The target was a DUF4252 domain-containing protein from Roseivirga.

Target sequence: MRYLFIVIFLSLGFTSQLSAQHVYPIKFDDCYLDQFKFETDLIRVKVDQKELIDKITAGWTSKMINKAVGDLGLQILVDKRGNSCLVSVRNDTNMNLKKMNLSKNINSKLKWTGTGDKISALVLLQFKDGTITTKRLGTVDMKNLTEIINN

Starting minibinder: SAFAMQFQQQFAGFYRALQEIAEESDDEGFKREMAEFLERLKPQFLALMRMDEEARRSGDPNMMMEYMKRVLKFKLASFLEFLRIKKKHGQ

A model of the two together, with the target as the first chain:
């Protein structure tokens, strides 16, 4: 008990003040954020790229997609069954966030192949010339993000 | 698994706190040594997260206990090294 208390004390002093559960500035309150892992250097939850794009952009018009430019950062909490919950967003695109309908699309439609752990996945969508590409991002600090290259 | 989830969150906060402390300092030697320390911490942390996965996959309680001991040792050593660097540079 005493040694566990010492470890908790040390960790609470550093993590509780400086650890953010939201990676991105636009926050959503619909998720249960008690305990989760996040991806660092390996992808832990999987989804087909076409499926990922199709579900996230559900209901977007061709005009919307063709005119879209920029980067959209998505923090998605994936539960043990592979269900999604949108935690936070960074919108560096020319599109209106409300028109994207992200929370509904992700929370109701996007399903993953999971690991039996609750995982925070970071998805980057890049829009250019009517094309959407995706990247998966990792972090050790929930602030500085790097692309996960291996699959 | 609650232990590993808590550890990952705690390390994220610790790592970020150290970055911020170094960024706020005017002491270039302190900033450099802190940056080097943080770069040494990353691979150690990642290795521990892999130990968690292996211990869980195996189902071996001895491996899980060894993982938990290594995490405690890592947390203490990391904290003490931070204090050593602070003292060295008068921070």

All structures here were computer models, and every effect on binding was predicted from them, not measured.

## Trial 1: M5Q + Q8M

Both edits fell in the binder's first helix. M5 had rested against the target's Q35, F36, K37 and D117, while Q8 lay on target F38 and hydrogen-bonded to its backbone.

The variant scored far below the starting design, which remained the incumbent. It could not be placed reliably on the target. Methionine cannot reproduce glutamine's side-chain hydrogen bond, so an anchor may have been lost, though M5Q could also have contributed.

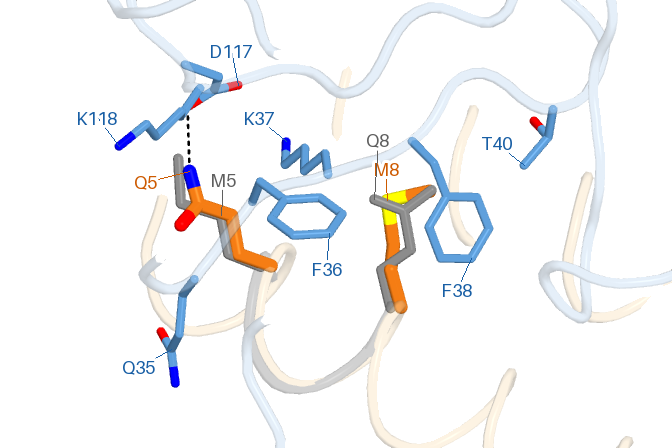
M5Q + Q8M near target Q35, F36, K37, F38 and D117, with old side chains gray, new ones orange and target residues blue. Here and below, any dashes link polar atoms that lie close in one sampled model; the description keeps to bonds found in a majority of the models.

## Trial 2: R56K + F82Q

Binder R56, in helix 2, had formed a salt bridge with target D117 while sitting near the like charge of target K37. F82, in helix 3, had no consistent partner.

The design scored level with the incumbent and was not kept. K56 reproduced both the attraction and the repulsion, and Q82 only grazed target I6, which probably explained the tie.

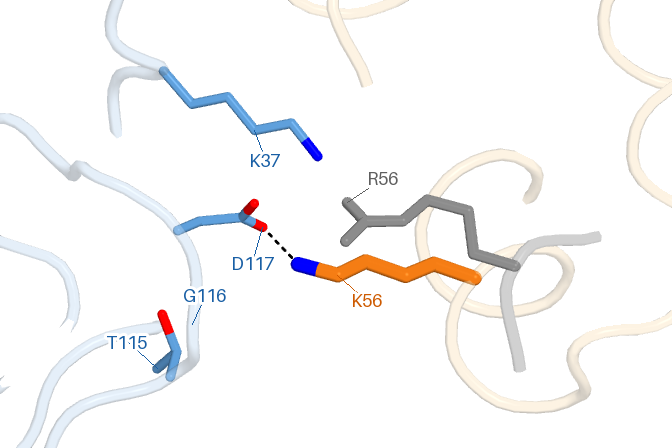
R56K beside target K37 and D117.

## Trial 3: Q8V + R16V

In helix 1, binder Q8 had held the backbone of target F38. R16 had lain against target D141 and K143, close to the latter's positive charge.

This pair heavily underperformed the incumbent in silico, and no dependable binding mode emerged. Valine is short, favors helices poorly and has no side-chain hydrogen-bonding group. Losing the Q8 bond was again a plausible cause, but R16V could not be excluded.

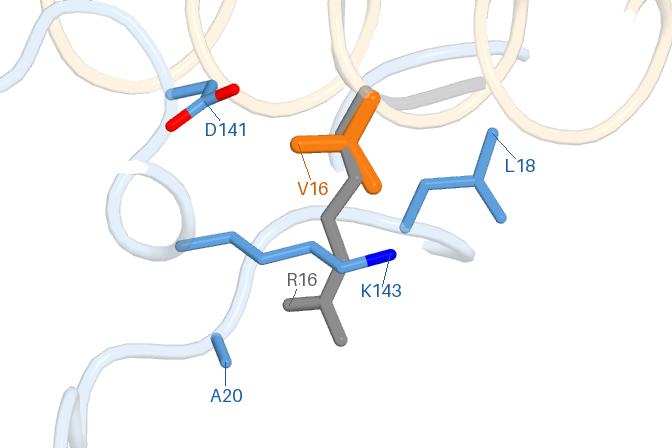
R16V near target D141 and K143, with the variant laid onto the earlier design's pose.

## Trial 4: S1E + D52Y

The binder's N-terminal S1 had brushed target D117, and D52 in helix 2 had made a salt bridge with target K37.

The result scored below the incumbent. E1 put a negative charge beside D117, and Y52 offered K37 a hydrogen bond in place of an ion pair. Either the new repulsion or the lost attraction could have been responsible.

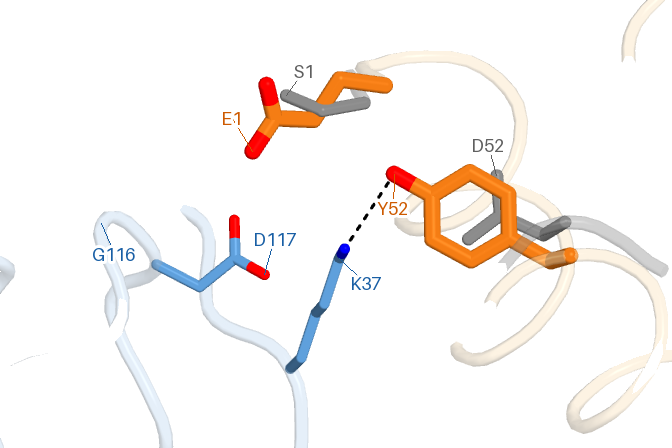
S1E + D52Y with target K37 and D117.

## Trial 5: M5A + E53A

Binder M5 had covered the target's Q35, F36, K37 and D117, and E53 in helix 2 had been salt-bridged to target R44.

The double alanine variant scored far above the incumbent and replaced it. A5 touched Q35, F36 and K37 only lightly, and A53 rested against R44. Binder A4 now reached target K37, and Q8 and Q9 reached target M142, although hydrogen bonds to target F36 and N144 disappeared. Smaller side chains may have let the helices settle more favorably, but neither edit was tested alone.

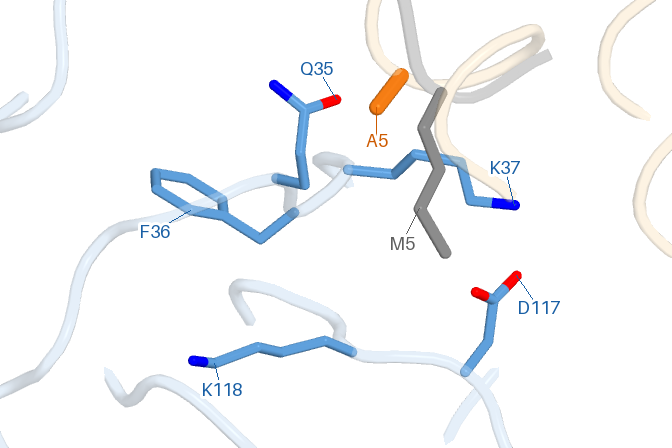
M5A beside target Q35, F36, K37 and D117.

## Trial 6: R50E + K86R

R50, in the binder's second helix, had paired with target D41. K86, in the third, had skimmed target Y3.

In silico, the variant underperformed the incumbent by a wide margin. R86 remained just as peripheral, whereas E50 lost the salt bridge and merely grazed target L42. Binder F45 and M49 also came away from target T40. Charge reversal near an aspartate seemed the likelier cause.

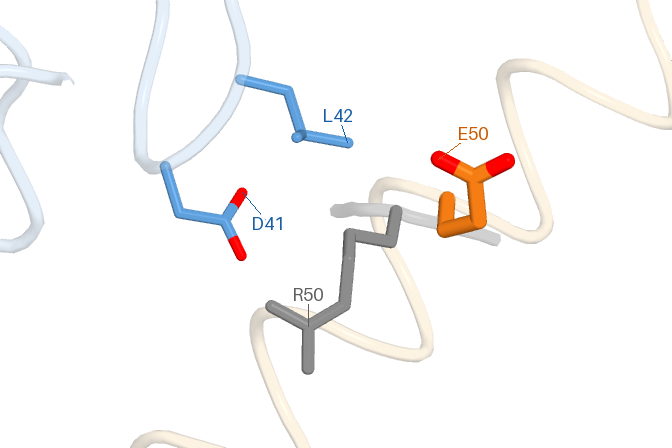
R50E near target D41 and L42.

## Trial 7: R56E + Y67F

Binder R56 had bonded to target D117 and the backbone of G116, while still lying close to target K37. Y67, in helix 3, had made no lasting contact.

These edits outperformed the incumbent in silico and were carried forward. E56 formed a salt bridge with K37 and accepted a like-charged neighbor in D117, while F67 stayed off the interface. Complementing K37 apparently mattered more than complementing D117, although an indirect effect of F67 remained possible.

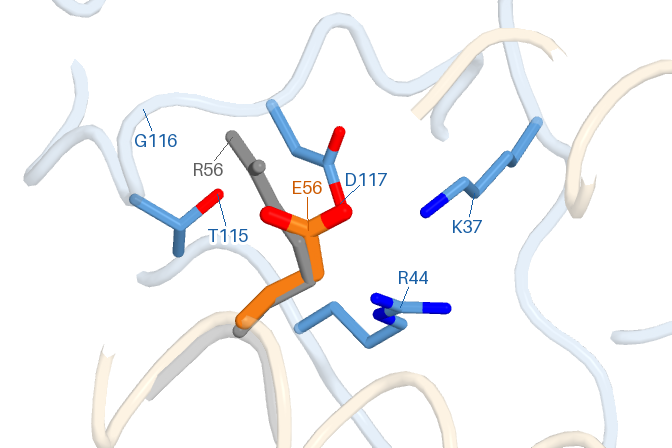
R56E among target K37, R44, G116 and D117.

## Trial 8: Q9M + F79L

Binder Q9, in helix 1, had touched target S19 and M142. F79, in helix 3, had lain against target I6 and L10.

The score was essentially unchanged, so the incumbent stayed. M9 retained M142 and L79 retained L10, suggesting that the contacts with S19 and I6 were dispensable or offset elsewhere.

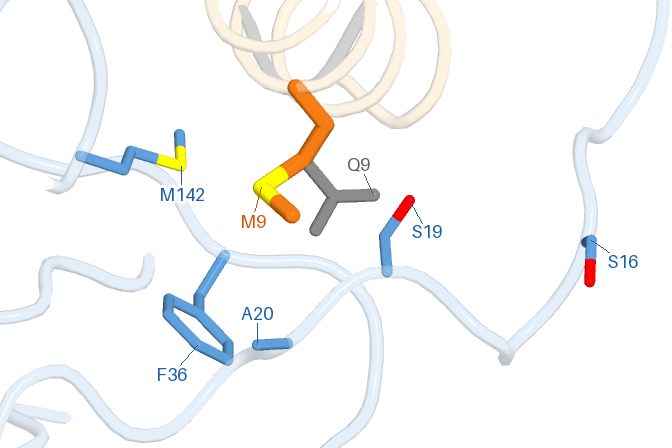
Q9M near target S19 and M142.

## Trial 9: Y15N + F45M

Binder Y15, in helix 1, had been in faint contact with target D141. F45, in helix 2, had spanned target T40 and V140.

The variant fell below the incumbent in score. N15 still grazed D141, but M45 reached only V140. Binder R16 also lost its hydrogen bond to the D141 backbone, and new bonds from binder Q6 to target T15 did not compensate. Removing two aromatic rings may have loosened the packing around V140 and D141.

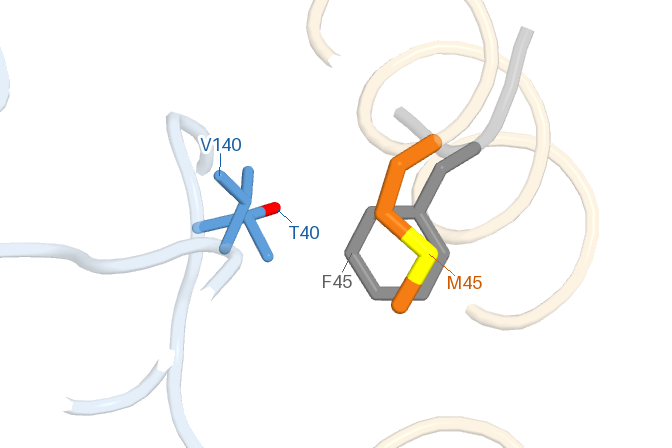
F45M with target T40 and V140.

## Trial 10: E20K + E24Q

Binder E20 and E24, late in helix 1, had both formed salt bridges with target R2.

The variant neither outperformed nor underperformed in silico, and was set aside. Both new residues lost steady contact, and the binder shifted, gaining contacts with target F14 and rearranging those around F9. The R2 salt bridges thus looked replaceable, perhaps because other packing made up for them.

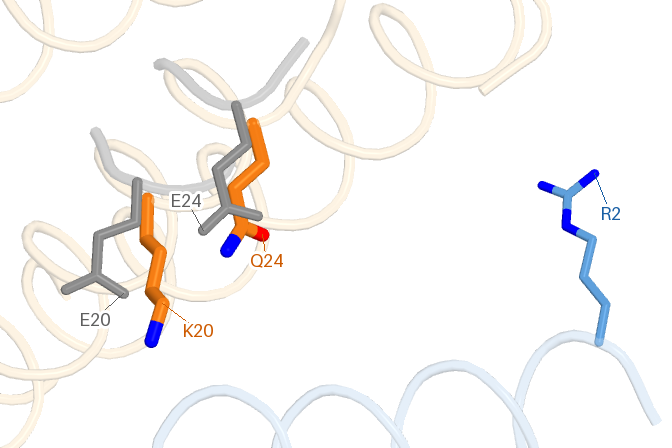
E20K + E24Q near target R2.

## Trial 11: Q9I + I21P

In helix 1, binder Q9 had met target S19 and M142, and I21 had leaned on target Y3.

Scores were comparable, and the incumbent held. I9 kept the M142 contact, P21 touched target R2, and binder L18 gained target I6. Proline usually disrupts helices, so its tolerance here may have reflected a position toward the helix end.

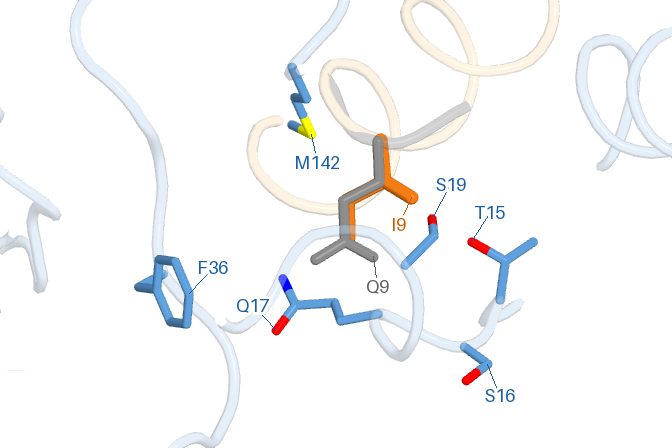
Q9I beside target S19 and M142.

## Trial 12: Q8E + L46V

Binder Q8 had contacted target K37, F38 and M142, with its hydrogen bond to the F38 backbone. L46, in helix 2, had covered target T40 and D41.

This design scored well below the incumbent, a large drop. E8 preserved Q8's contacts, including the hydrogen bond, while the shorter V46 lost T40, as did binder F45. Poorer packing at T40 was one plausible reason. Another was the cost of partly burying a charge at position 8.

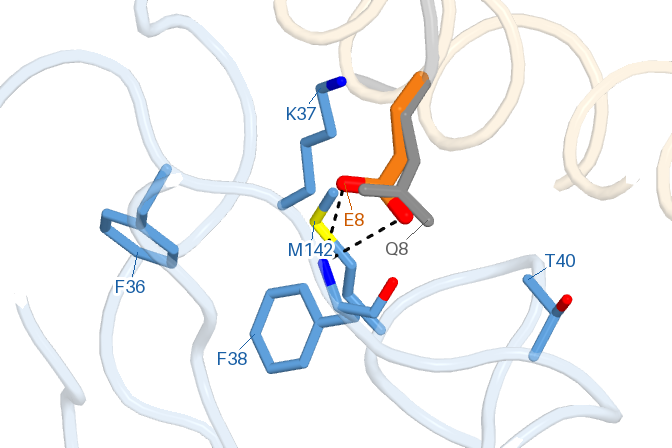
Q8E against target K37, F38 and M142.

## Trial 13: R16Q + R50N

Binder R16 had hydrogen-bonded to the backbone of target D141 and rested on K143. R50 had supplied the salt bridge to target D41.

The edits underperformed the incumbent in silico. Q16 maintained both interactions, but N50 only lay against target L42, and binder K42 lost target V140. As in trial 6, the missing D41 salt bridge was the leading suspect, with a neutral residue perhaps costing less than an acidic one.

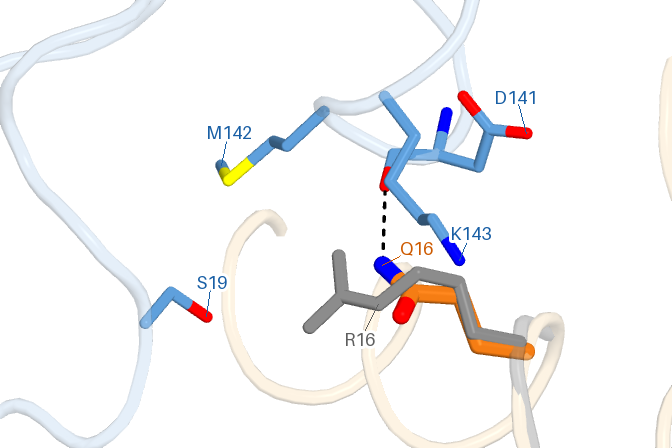
R16Q with target D141 and K143.

## Trial 14: I21F + F45Y

Binder I21 had touched target Y3, and F45 had bridged target T40 and V140.

The variant scored on a par with the incumbent and was not adopted. F21 spread across target R2, Y3 and I6 without a net predicted gain. Y45 kept both partners, consistent with an aromatic ring suiting that position.

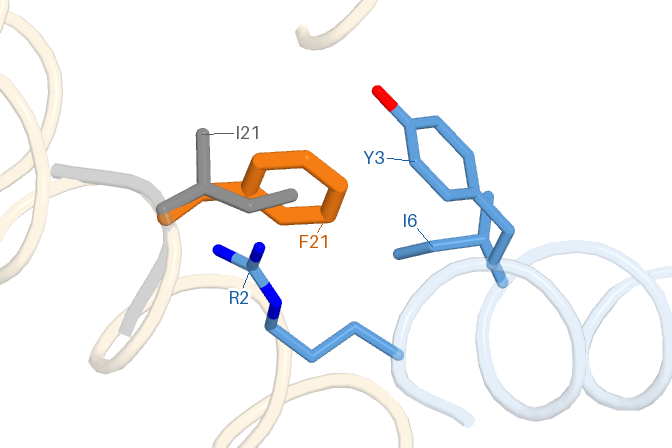
I21F against target R2, Y3 and I6.

## Trial 15: P43Q + D52E

Both edits lay in binder helix 2. P43 had no stable target contact, while D52 had formed salt bridges with target K37 and R44, near D117.

Scoring above the incumbent, this variant took its place. Q43 remained off the interface and E52 kept the same partners. Binder Y15 and L46 gained contact with target V140, while helix 1 lost contacts with target M142. Glutamate's longer reach or a more regular helix without proline might have helped, but the contacts did not settle which.

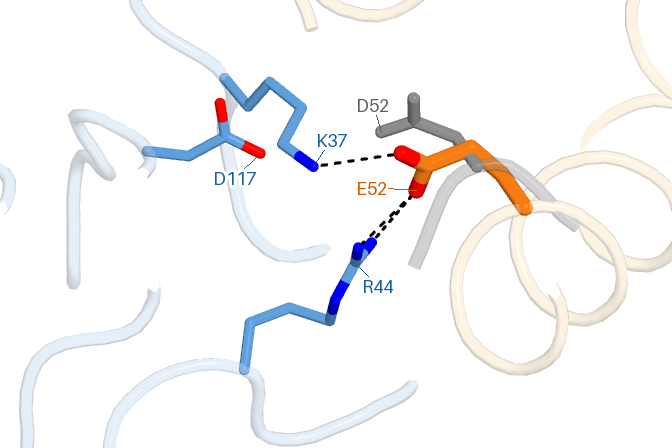
D52E among target K37, R44 and D117.

## Trial 16: R16M + L46G

Binder R16 had lain along target D141 and K143, and L46 had nestled against target T40, D41 and V140.

The pair scored far below the incumbent. M16 retained both neighbors, whereas G46 barely reached D41 and left the other two. Glycine removes the side chain and destabilizes helices, so L46G was the more probable cause, in keeping with trial 12.

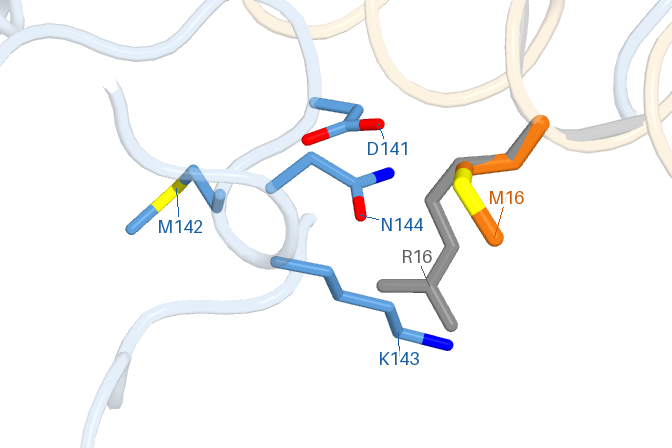
R16M beside target D141 and K143.

## Trial 17: Q10A + F82Y

Binder Q10, in helix 1, had touched target I8 and F9 and hydrogen-bonded to S11 and the I8 backbone. F82 had rested on target I6.

No clear difference in score appeared, and the incumbent was retained. A10 kept only F9, Y82 stayed on I6, and binder F7 gained contact with target F9. The lost hydrogen bonds apparently added little, or the new packing balanced them.

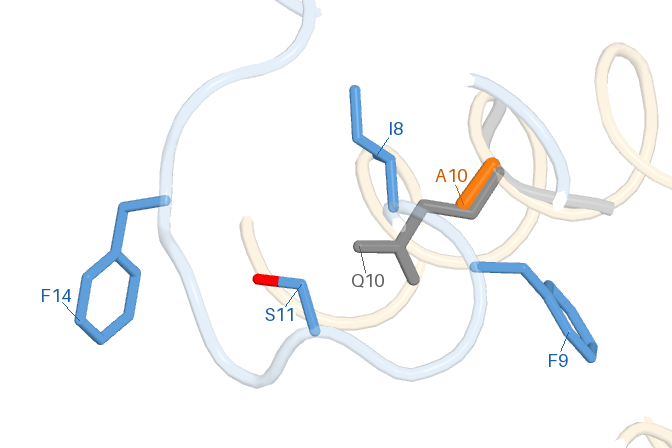
Q10A near target I8, F9 and S11.

## The resulting design

The best design came from trial 15 and carried M5A + P43Q + D52E + E53A + R56E + Y67F. It scored far above the start, with a confidently modelled interface.

Final sequence: SAFAAQFQQQFAGFYRALQEIAEESDDEGFKREMAEFLERLKQQFLALMRMEAEAERSGDPNMMMEFMKRVLKFKLASFLEFLRIKKKHGQ

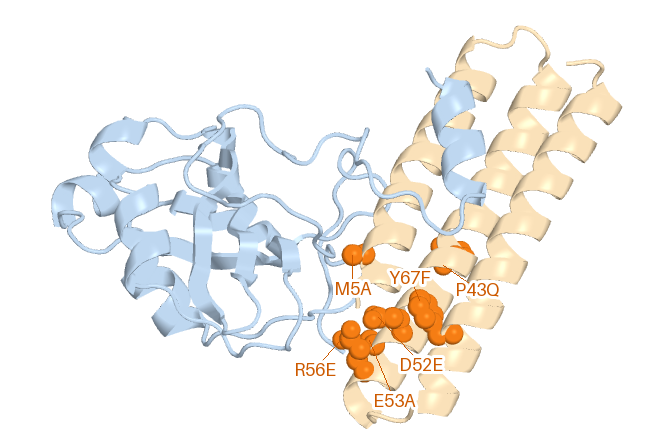
The final complex, with the target pale blue, the binder pale orange and side chains that differ from the start as orange spheres.

With edits always paired, the preferences of single positions remained inferences. The predictions favored an interface built around the target's K37 to R44 stretch and V140 to K143 loop. On the binder, this meant glutamine at 8 for the F38 backbone, an aromatic ring at 45 and leucine at 46 over T40 and V140, and arginine at 50 opposite D41. Glutamates at 52 and 56 suited target K37 and R44 despite nearby D117, and alanines at 5 and 53 were favored together. Binder Y15 and R16, beside target D141, were best left alone, since every variant that changed them scored lower.

Binder positions 9, 10, 20, 21, 24, 79 and 82, mostly facing the target's N-terminal segment, tolerated substitution without predicted gain. The changes to avoid were replacing Q8, shortening L46, removing the positive charge at 50 and giving up the acid at 52.